# Designing a minibinder for a Kineococcus alpha/beta hydrolase

The target is an alpha/beta hydrolase from Kineococcus, possibly a single domain of it.

Target sequence: MSTGFVLRDEGRDGAPVALVLPGRGYDVDQPLLARARAVLLARGWRVRSLAWEGPPPTSTREVRDVGERLCESAPRLLVAKSLTSRLLPLAVERGLPGCWLTPLLHEEEVRAAVSAVAGRAAGAPALLVGGAADESWDSSVARASGHRVVEVPGADHSLEVPGRPEATAAALALVGQELAAFSDRVVAGSGSPP

Starting binder: SEAAEALLILLLAAAEEPQSENEVESYAELMEPVAETASREEIEEILERVAEENPELARRLRERVDVDRVFREKDEREGN

Predicted structure:
Amino acid sequence: MSTGFVLRDEGRDGAPVALVLPGRGYDVDQPLLARARAVLLARGWRVRSLAWEGPPPTSTREVRDVGERLCESAPRLLVAKSLTSRLLPLAVERGLPGCWLTPLLHEEEVRAAVSAVAGRAAGAPALLVGGAADESWDSSVARASGHRVVEVPGADHSLEVPGRPEATAAALALVGQELAAFSDRVVAGSGSPP
Amino acid sequence: SEAAEALLILLLAAAEEPQSENEVESYAELMEPVAETASREEIEEILERVAEENPELARRLRERVDVDRVFREKDEREGN
Repeated sequence: MSTGFVLRDEGRDGAPVALVLPGRGYDVDQPLLARARAVLLARGWRVRSLAWEGPPPTSTREVRDVGERLCESAPRLLVAKSLTSRLLPLAVERGLPGCWLTPLLHEEEVRAAVSAVAGRAAGAPALLVGGAADESWDSSVARASGHRVVEVPGADHSLEVPGRPEATAAALALVGQELAAFSDRVVAGSGSPP
Repeated sequence: SEAAEALLILLLAAAEEPQSENEVESYAELMEPVAETASREEIEEILERVAEENPELARRLRERVDVDRVFREKDEREGN
């Protein structure tokens, strides 16, 4: 295993585990993922967050190898940002619900995995969150998937609306609400797509 | 409500630019979960405020969100 990382656990022992996974340069303490961690903790999840040690992985295979190790602990939910959205194929294979933040829909393998569950029963429920100004985001692909889609007006790849901090804060609040609802459905065993 | 205020801020920011049909659809879909915690009056106010800035966006949102249906269904769930 060439990729180094550390894990941080928060929340109650015995609670269902959510993995919160960083992007390339967007870590779990930055605003979007910090909000995700806080929301999940408030909803009763045990939150396991990942931090890269040294360079983040550069290939889809490296990301997948990390994901396979993380799945050994039987998580019930993934929250993945950008780079770690390359875990979409693994999540589909394992029937693992996921909240995919600024997913790399411009990458063929990610796009194909998002589309693979279109029209199927709740095999791997997903919440897809993207910025309308994010070049990695493909609104048509996301909407054709049949999953719940949240597209934030004017937001970039950090899900920030440049020059409008109040709009950025509002976006975080709405995404947090969507994640809370999605995570409750996963716990209830009825995590249907939107 | 807090969710209604957040949605208003987002839609007013969006109102400053043209939107694709997919973008409008996504914004319309945000209105339904917000309605779970907001009053009908708050949702109507959002649409009126958006219309003041961008009547076309407001019209396209109203085409996609049947506010009467949304609140009728919510009332049925809560009132059984």

All structures and binding effects here are model predictions, so experiments might show something different.

## The first helix and the target's helical face

The first candidate puts asparagine in place of Ala6 and valine in place of Ile9, both in the binder's first helix. Neither old residue has a definable partner, because the starting design has no reliable placement on the target.

With these mutations in place, the binder appears to outbind the starting design. It becomes the reference, the best design so far, on which new candidates are built. Asn6 rests on target Ala170 and Leu174, and Val9 on target Glu166, Ala167 and Ala170. The smaller valine may let the helices approach closely, though either mutation could be responsible.

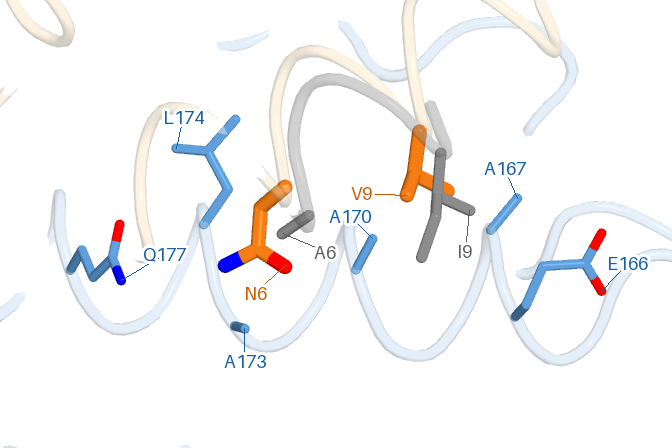
Asparagine for Ala6 and valine for Ile9 near target Ala167, Ala170 and Leu174, with old side chains gray, new ones orange and target residues blue. Only one of the repeated predictions is pictured each time, with dashes for its possible hydrogen bonds; the text follows the consensus of the predictions, so the two can differ.

The next candidate has tyrosine in place of Val9, asparagine in place of Leu10 and serine in place of Ala13. Val9 lies on the patch around target Ala170, Leu10 meets target Pro153, Ala171 and Leu174, and Ala13 grazes target Arg164 and Ala167.

In silico, these mutations should lower affinity sharply. No dependable binding arrangement remains. Tyrosine may be too bulky, and burying polar side chains on this largely nonpolar surface would cost them their hydrogen bonds to water.

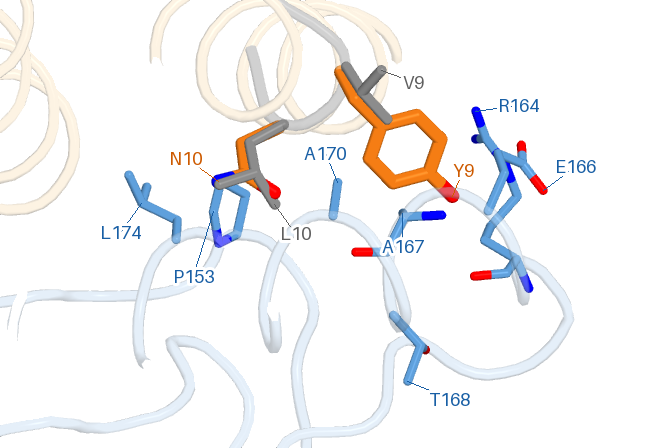
Tyrosine for Val9 and asparagine for Leu10, overlaid on the earlier pose near target Pro153, Ala167 and Ala170.

## Around the target's Glu151 and Pro153

This candidate places leucine at Ala14 and, in the second helix, alanine at Glu23 and tryptophan at Ser26. Ala14 contacts target Pro153, Ser26 contacts target Glu151, and Glu23 sits close to that same negative charge.

The predicted interface after these mutations is plausibly much less stable, and the binder's position becomes uncertain. Removing Glu23 should ease charge repulsion, so crowding by tryptophan or leucine is the likelier cause.

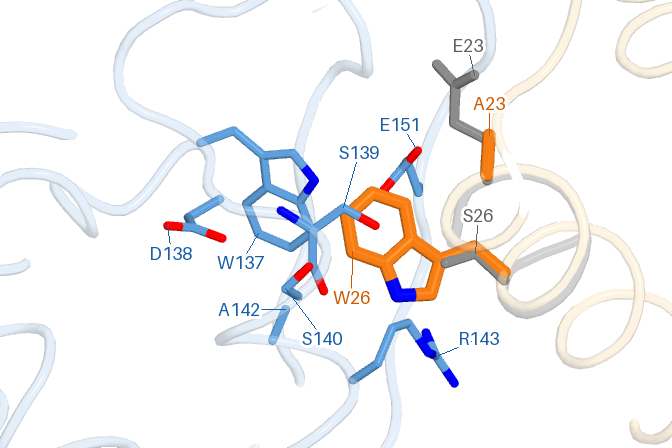
Tryptophan for Ser26 and alanine for Glu23, overlaid on the earlier pose near target Ser139, Arg143 and Glu151.

## Helix packing and the flanking charges

Phenylalanine in place of Val9 is tested alone. The valine nestles against target Glu166, Ala167 and Ala170.

If this mutation were made, binding would probably be compromised. The model cannot place the binder with confidence. Both side chains are hydrophobic, which points to shape: the target's alanines likely leave too shallow a space for an aromatic ring.

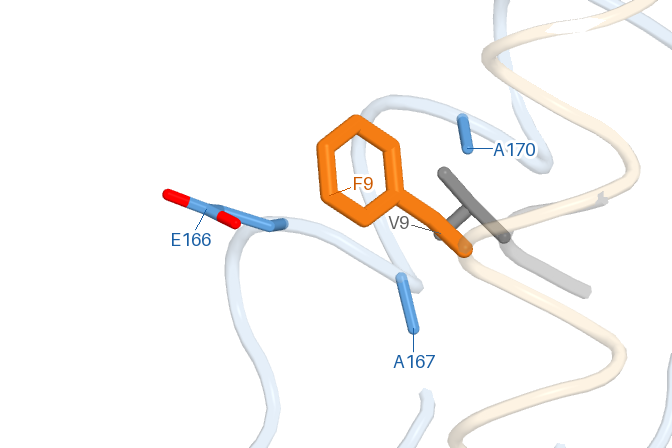
Phenylalanine for Val9 beside target Glu166, Ala167 and Ala170.

Next come lysine in place of Ala3, glutamine in place of Glu16 and arginine in place of Glu29. Ala3 brushes target Gln177, while Glu16 and Glu29 form salt bridges with target Arg164 and Arg143, respectively.

As for these mutations, predicted binding suffers, and no clear pose emerges. Glutamine lacks the charge to pair with Arg164, and arginine would face a like charge at Arg143. Lost charge pairing is a reasonable explanation, but the individual effects cannot be separated.

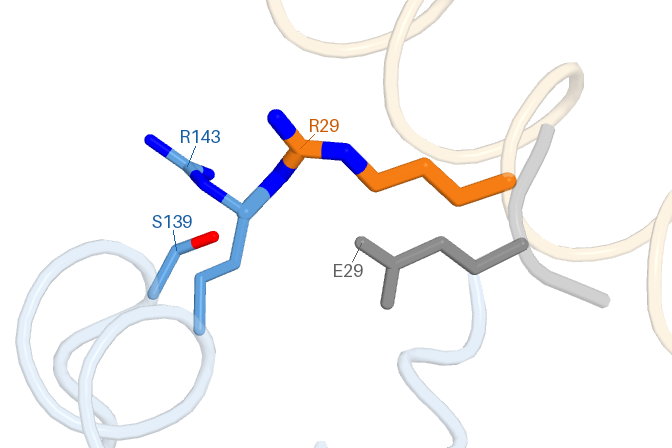
Arginine for Glu29 near target Ser139 and Arg143.

## The Pro153 loop

Another candidate carries only lysine in place of Ala14, whose methyl group lies against target Pro153.

With lysine in place, the binder appears to underperform the reference by a wide margin. It has no well-defined position on the target. A long, charged side chain probably fits poorly against the nonpolar proline ring.

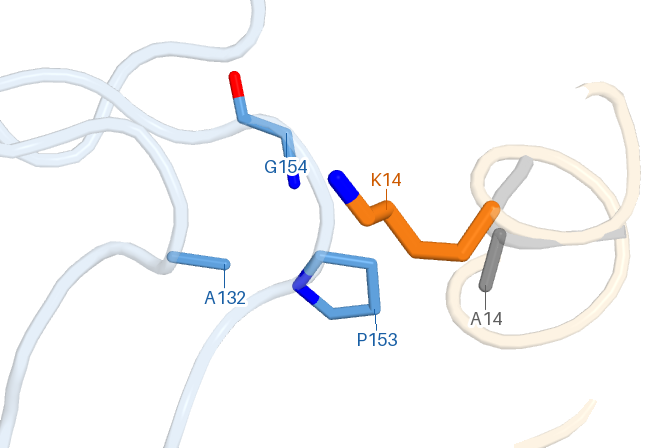
Lysine for Ala14, overlaid on the earlier pose near target Ala132, Pro153 and Gly154.

The following candidate has lysine in place of Glu2, valine in place of Ala14 and leucine in place of Tyr27. Glu2 only skims target Gln177, Ala14 touches target Pro153, and Tyr27 spans target Glu151 and Pro153.

In silico, these mutations should not appreciably alter affinity, so the reference stays. Val14 and Leu27 both meet Pro153, Lys2 finds no steady partner, and binder Leu10 loses contact with target Pro153 and Ala171. The proline seems to accept modest aliphatic neighbors, although gains and losses could be cancelling.

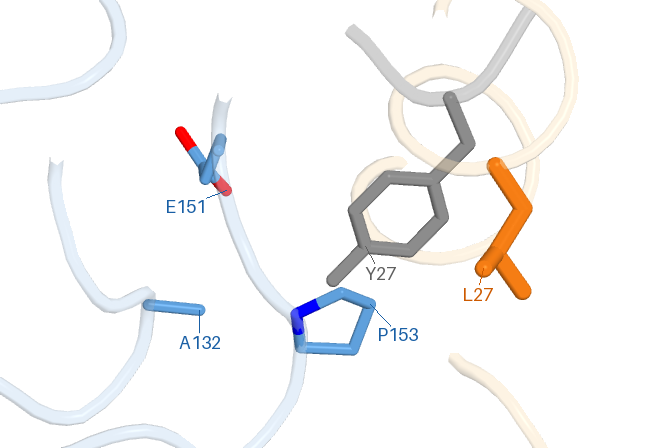
Leucine for Tyr27 near target Ala132, Glu151 and Pro153.

## The second helix near Arg148 and Glu178

Here aspartate replaces both Ser20 and Glu25, and isoleucine replaces Pro33. Loop residue Ser20 and second-helix residue Glu25 have no lasting target contact, while Pro33 lightly touches target Arg148 and Glu178.

The predicted interface after these mutations is plausibly far more stable, and all three pass into the new reference. Ile33 packs against target Glu178, while neither aspartate engages the target. Binder Glu17 and Glu36 gain salt bridges to target Arg164 and Arg148, and Ser26 reaches target Pro153. Meanwhile, binder Leu10 and Ala14 slip off that proline, and Leu10 also leaves target Leu174.

Proline lacks the backbone NH needed for helical hydrogen bonding, so replacing it may steady the second helix. The aspartates could also contribute indirectly, and no candidate separates these effects.

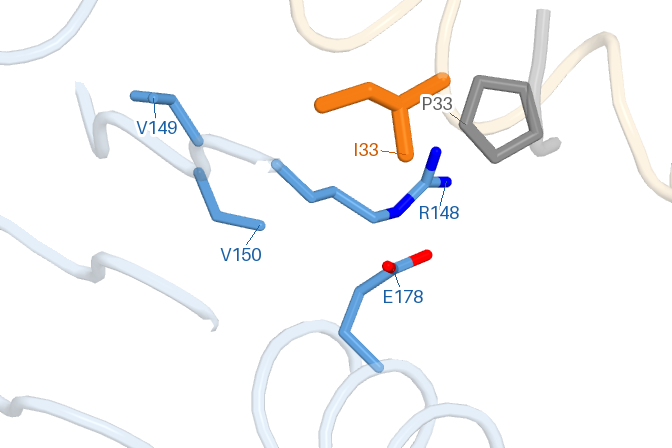
Isoleucine for Pro33 near target Arg148, Val150 and Glu178.

## The nonpolar patch from Ala167 to Leu174

This candidate has asparagine in place of Ala3 and phenylalanine in place of Asn6. Ala3 is at the fringe of target Leu174 and Gln177, and Asn6 lies on target Ala170 and Leu174.

If these mutations were made, binding would probably be severely compromised. Yet Asn3 packs against Leu174, and Phe6 adds target Ala173 to the old partners. Binder Glu2 gains a hydrogen bond to target Gln177, while Leu30 and Ile33 settle on target Leu174 and Arg148. Against this, binder Glu17 loses its salt bridge and Ser26 leaves target Pro153. The binder may shift unfavorably, but the contacts do not clearly explain so large a drop.

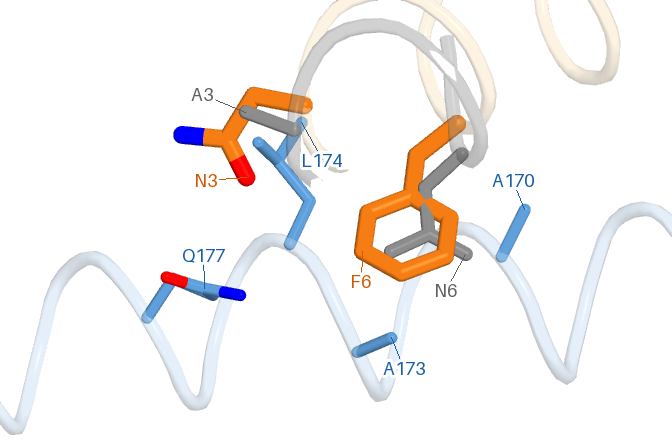
Phenylalanine for Asn6 and asparagine for Ala3 beside target Ala170, Ala173, Leu174 and Gln177.

Serine in place of Glu2, arginine in place of Val9 and tryptophan in place of Leu10 come next. Glu2 has marginal contact with target Gln177, Val9 sits on target Glu166 and Ala170, and Leu10 on target Ala167.

With regard to these mutations, predicted binding suffers greatly, and the binder cannot be placed reliably. Arginine might in principle pair with Glu166, but large residues at positions 9 and 10 probably hold the helices apart.

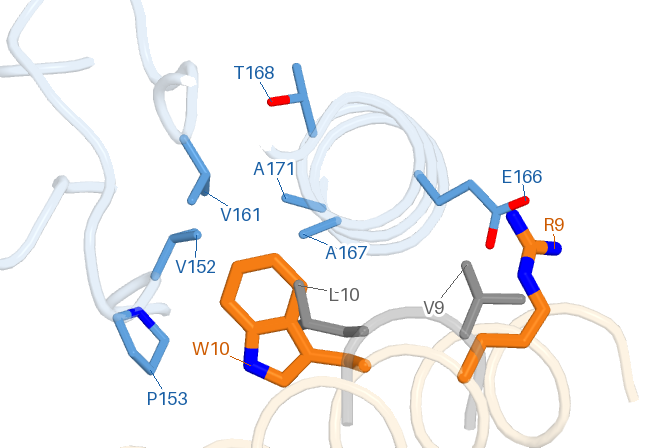
Arginine for Val9 and tryptophan for Leu10 near target Pro153, Glu166, Ala167 and Ala171.

## The target's strand and adjoining loop

The next candidate combines glutamine in place of Leu10, leucine in place of Glu23 and arginine in place of Tyr27. Leu10 contacts target Ala167, Tyr27 leans on target Pro153, and Glu23 just reaches that proline.

With these mutations in place, the binder appears to fall far short of the reference. No convincing pose survives. Glutamine and arginine bring strongly polar groups to nonpolar contacts, a plausible cost, though Leu23 may share the blame.

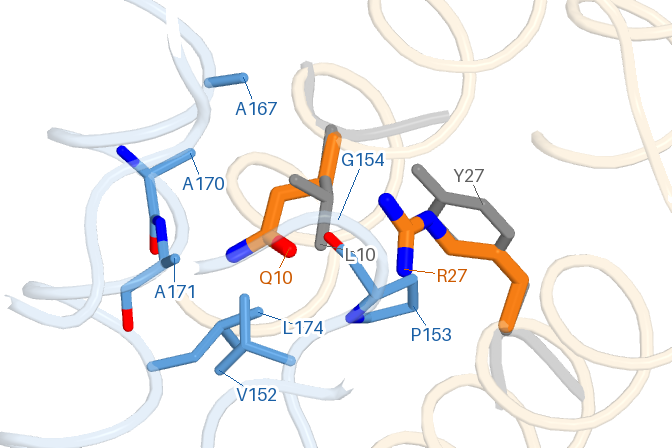
Glutamine for Leu10 and arginine for Tyr27, overlaid on the earlier pose near target Pro153, Ala167 and Ala171.

Valine in place of Leu30 is a single mutation in the second helix. The leucine makes light contact with target Val150, Glu151 and Pro153.

In silico, this mutation should lower affinity substantially. Val30 retains only a faint touch on Glu151. Leucine's longer reach may fill a gap beside the strand or support the binder's own fold, so even light contacts can mark an important residue.

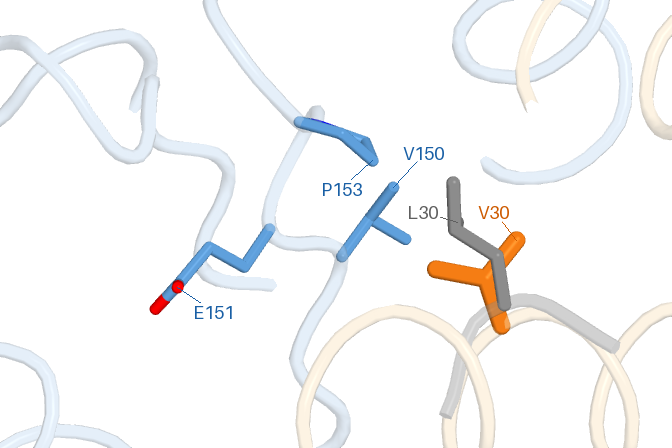
Valine for Leu30 beside target Val150, Glu151 and Pro153.

Another single mutation puts alanine in place of Ser26, which hydrogen-bonds to target Glu151 and contacts target Pro153.

The predicted interface after this mutation is plausibly as stable as before, and serine is retained. Ala26 packs against Glu151. Binder Glu17 and Glu29 lose their salt bridges, but Asn22 gains a hydrogen bond to target Arg143, and Leu10 and Ile33 pick up target Pro153 and Arg148. The hydroxyl therefore seems dispensable, perhaps because other contacts compensate.

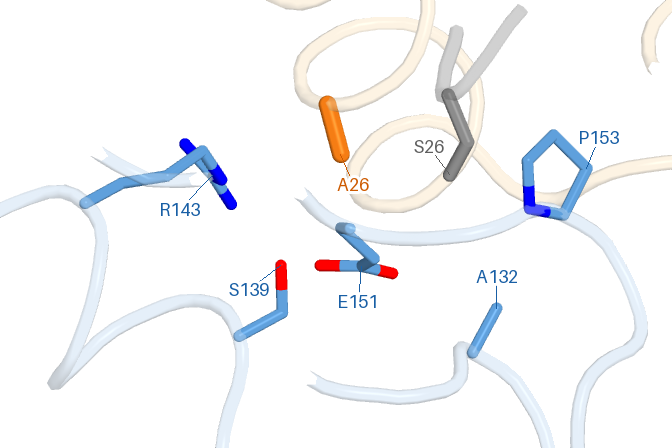
Alanine for Ser26 near target Arg143, Glu151 and Pro153.

This candidate has valine in place of Tyr27, whose ring rests against target Pro153.

If this mutation were made, binding would probably be improved, and the candidate becomes the reference. Val27 keeps the proline contact. Binder Ser26 leaves the proline and gains a hydrogen bond to target Arg143, while Ile33 now packs against target Arg148. A compact hydrophobic side chain may let the second helix seat more comfortably.

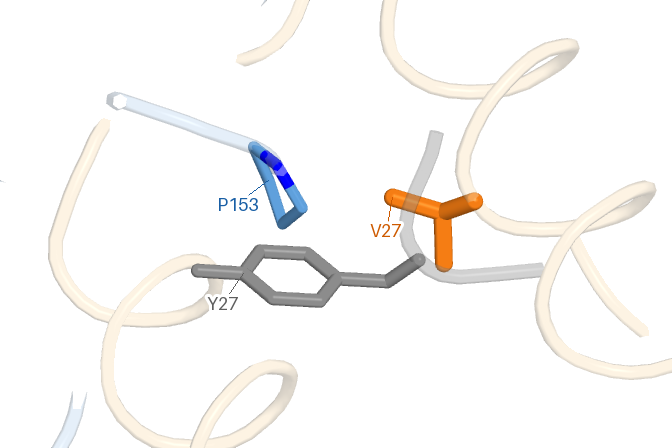
Valine for Tyr27 against target Pro153.

## The contact at Glu166 and Ala170

Alanine in place of Val9 shortens a side chain that lies against target Glu166 and Ala170.

For this mutation, predicted binding suffers. Ala9 only grazes Ala170, although binder Leu10 regains target Leu174. Alanine probably underfills a space that larger residues overfill.

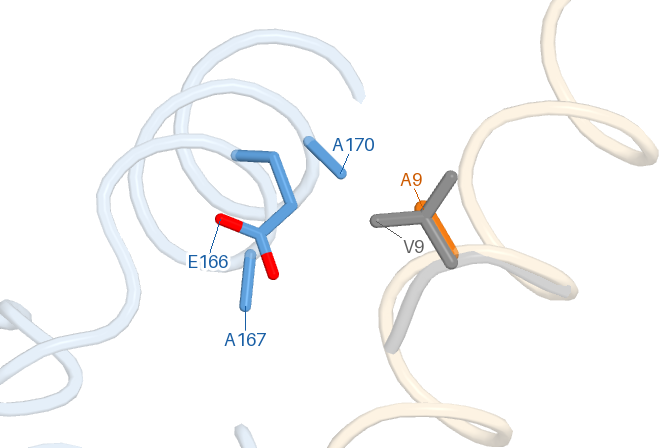
Alanine for Val9 beside target Glu166, Ala167 and Ala170.

## What the target wants from a binder

The best design carries Asn6, Val9, Asp20, Asp25, Val27 and Ile33. Its modelled interface is confident, and its predicted binding is far better than that of the start.

Its sequence: SEAAENLLVLLLAAAEEPQDENEVDSVAELMEIVAETASREEIEEILERVAEENPELARRLRERVDVDRVFREKDEREGN

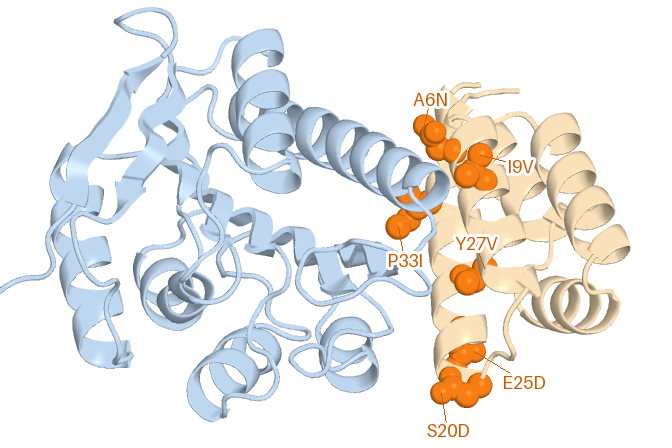
The whole final complex, with the target pale blue, the binder pale orange and side chains that differ from the start as orange spheres.

The predictions favor close, mostly nonpolar packing against target Ala167, Ala170, Ala171 and Leu174, supplied by binder Asn6, Val9 and Leu10. Valine suits position 9 best among the residues tried. The evidence for asparagine at 6 and leucine at 10 comes only from combined mutations.

Around target Pro153, they favor small hydrophobic residues, alanine at binder position 14 and valine at 27, with leucine kept at 30. Position 26, facing target Glu151, accepts serine or alanine. Isoleucine at 33, against target Arg148 and Glu178, is favored as part of a set with Asp20 and Asp25.

Acidic side chains appear to suit the target's arginines: binder Glu16 pairs with Arg164, Glu36 pairs with Arg148, and Glu29 lies against Arg143.

The predictions argue against an aromatic ring or alanine at binder position 9, lysine at 14 and valine at 30. More tentatively, they discourage bulky rings at 6, 10 and 26, polar replacements for Leu10, arginine at 9 or 27, and loss of the negative charges at 16 and 29.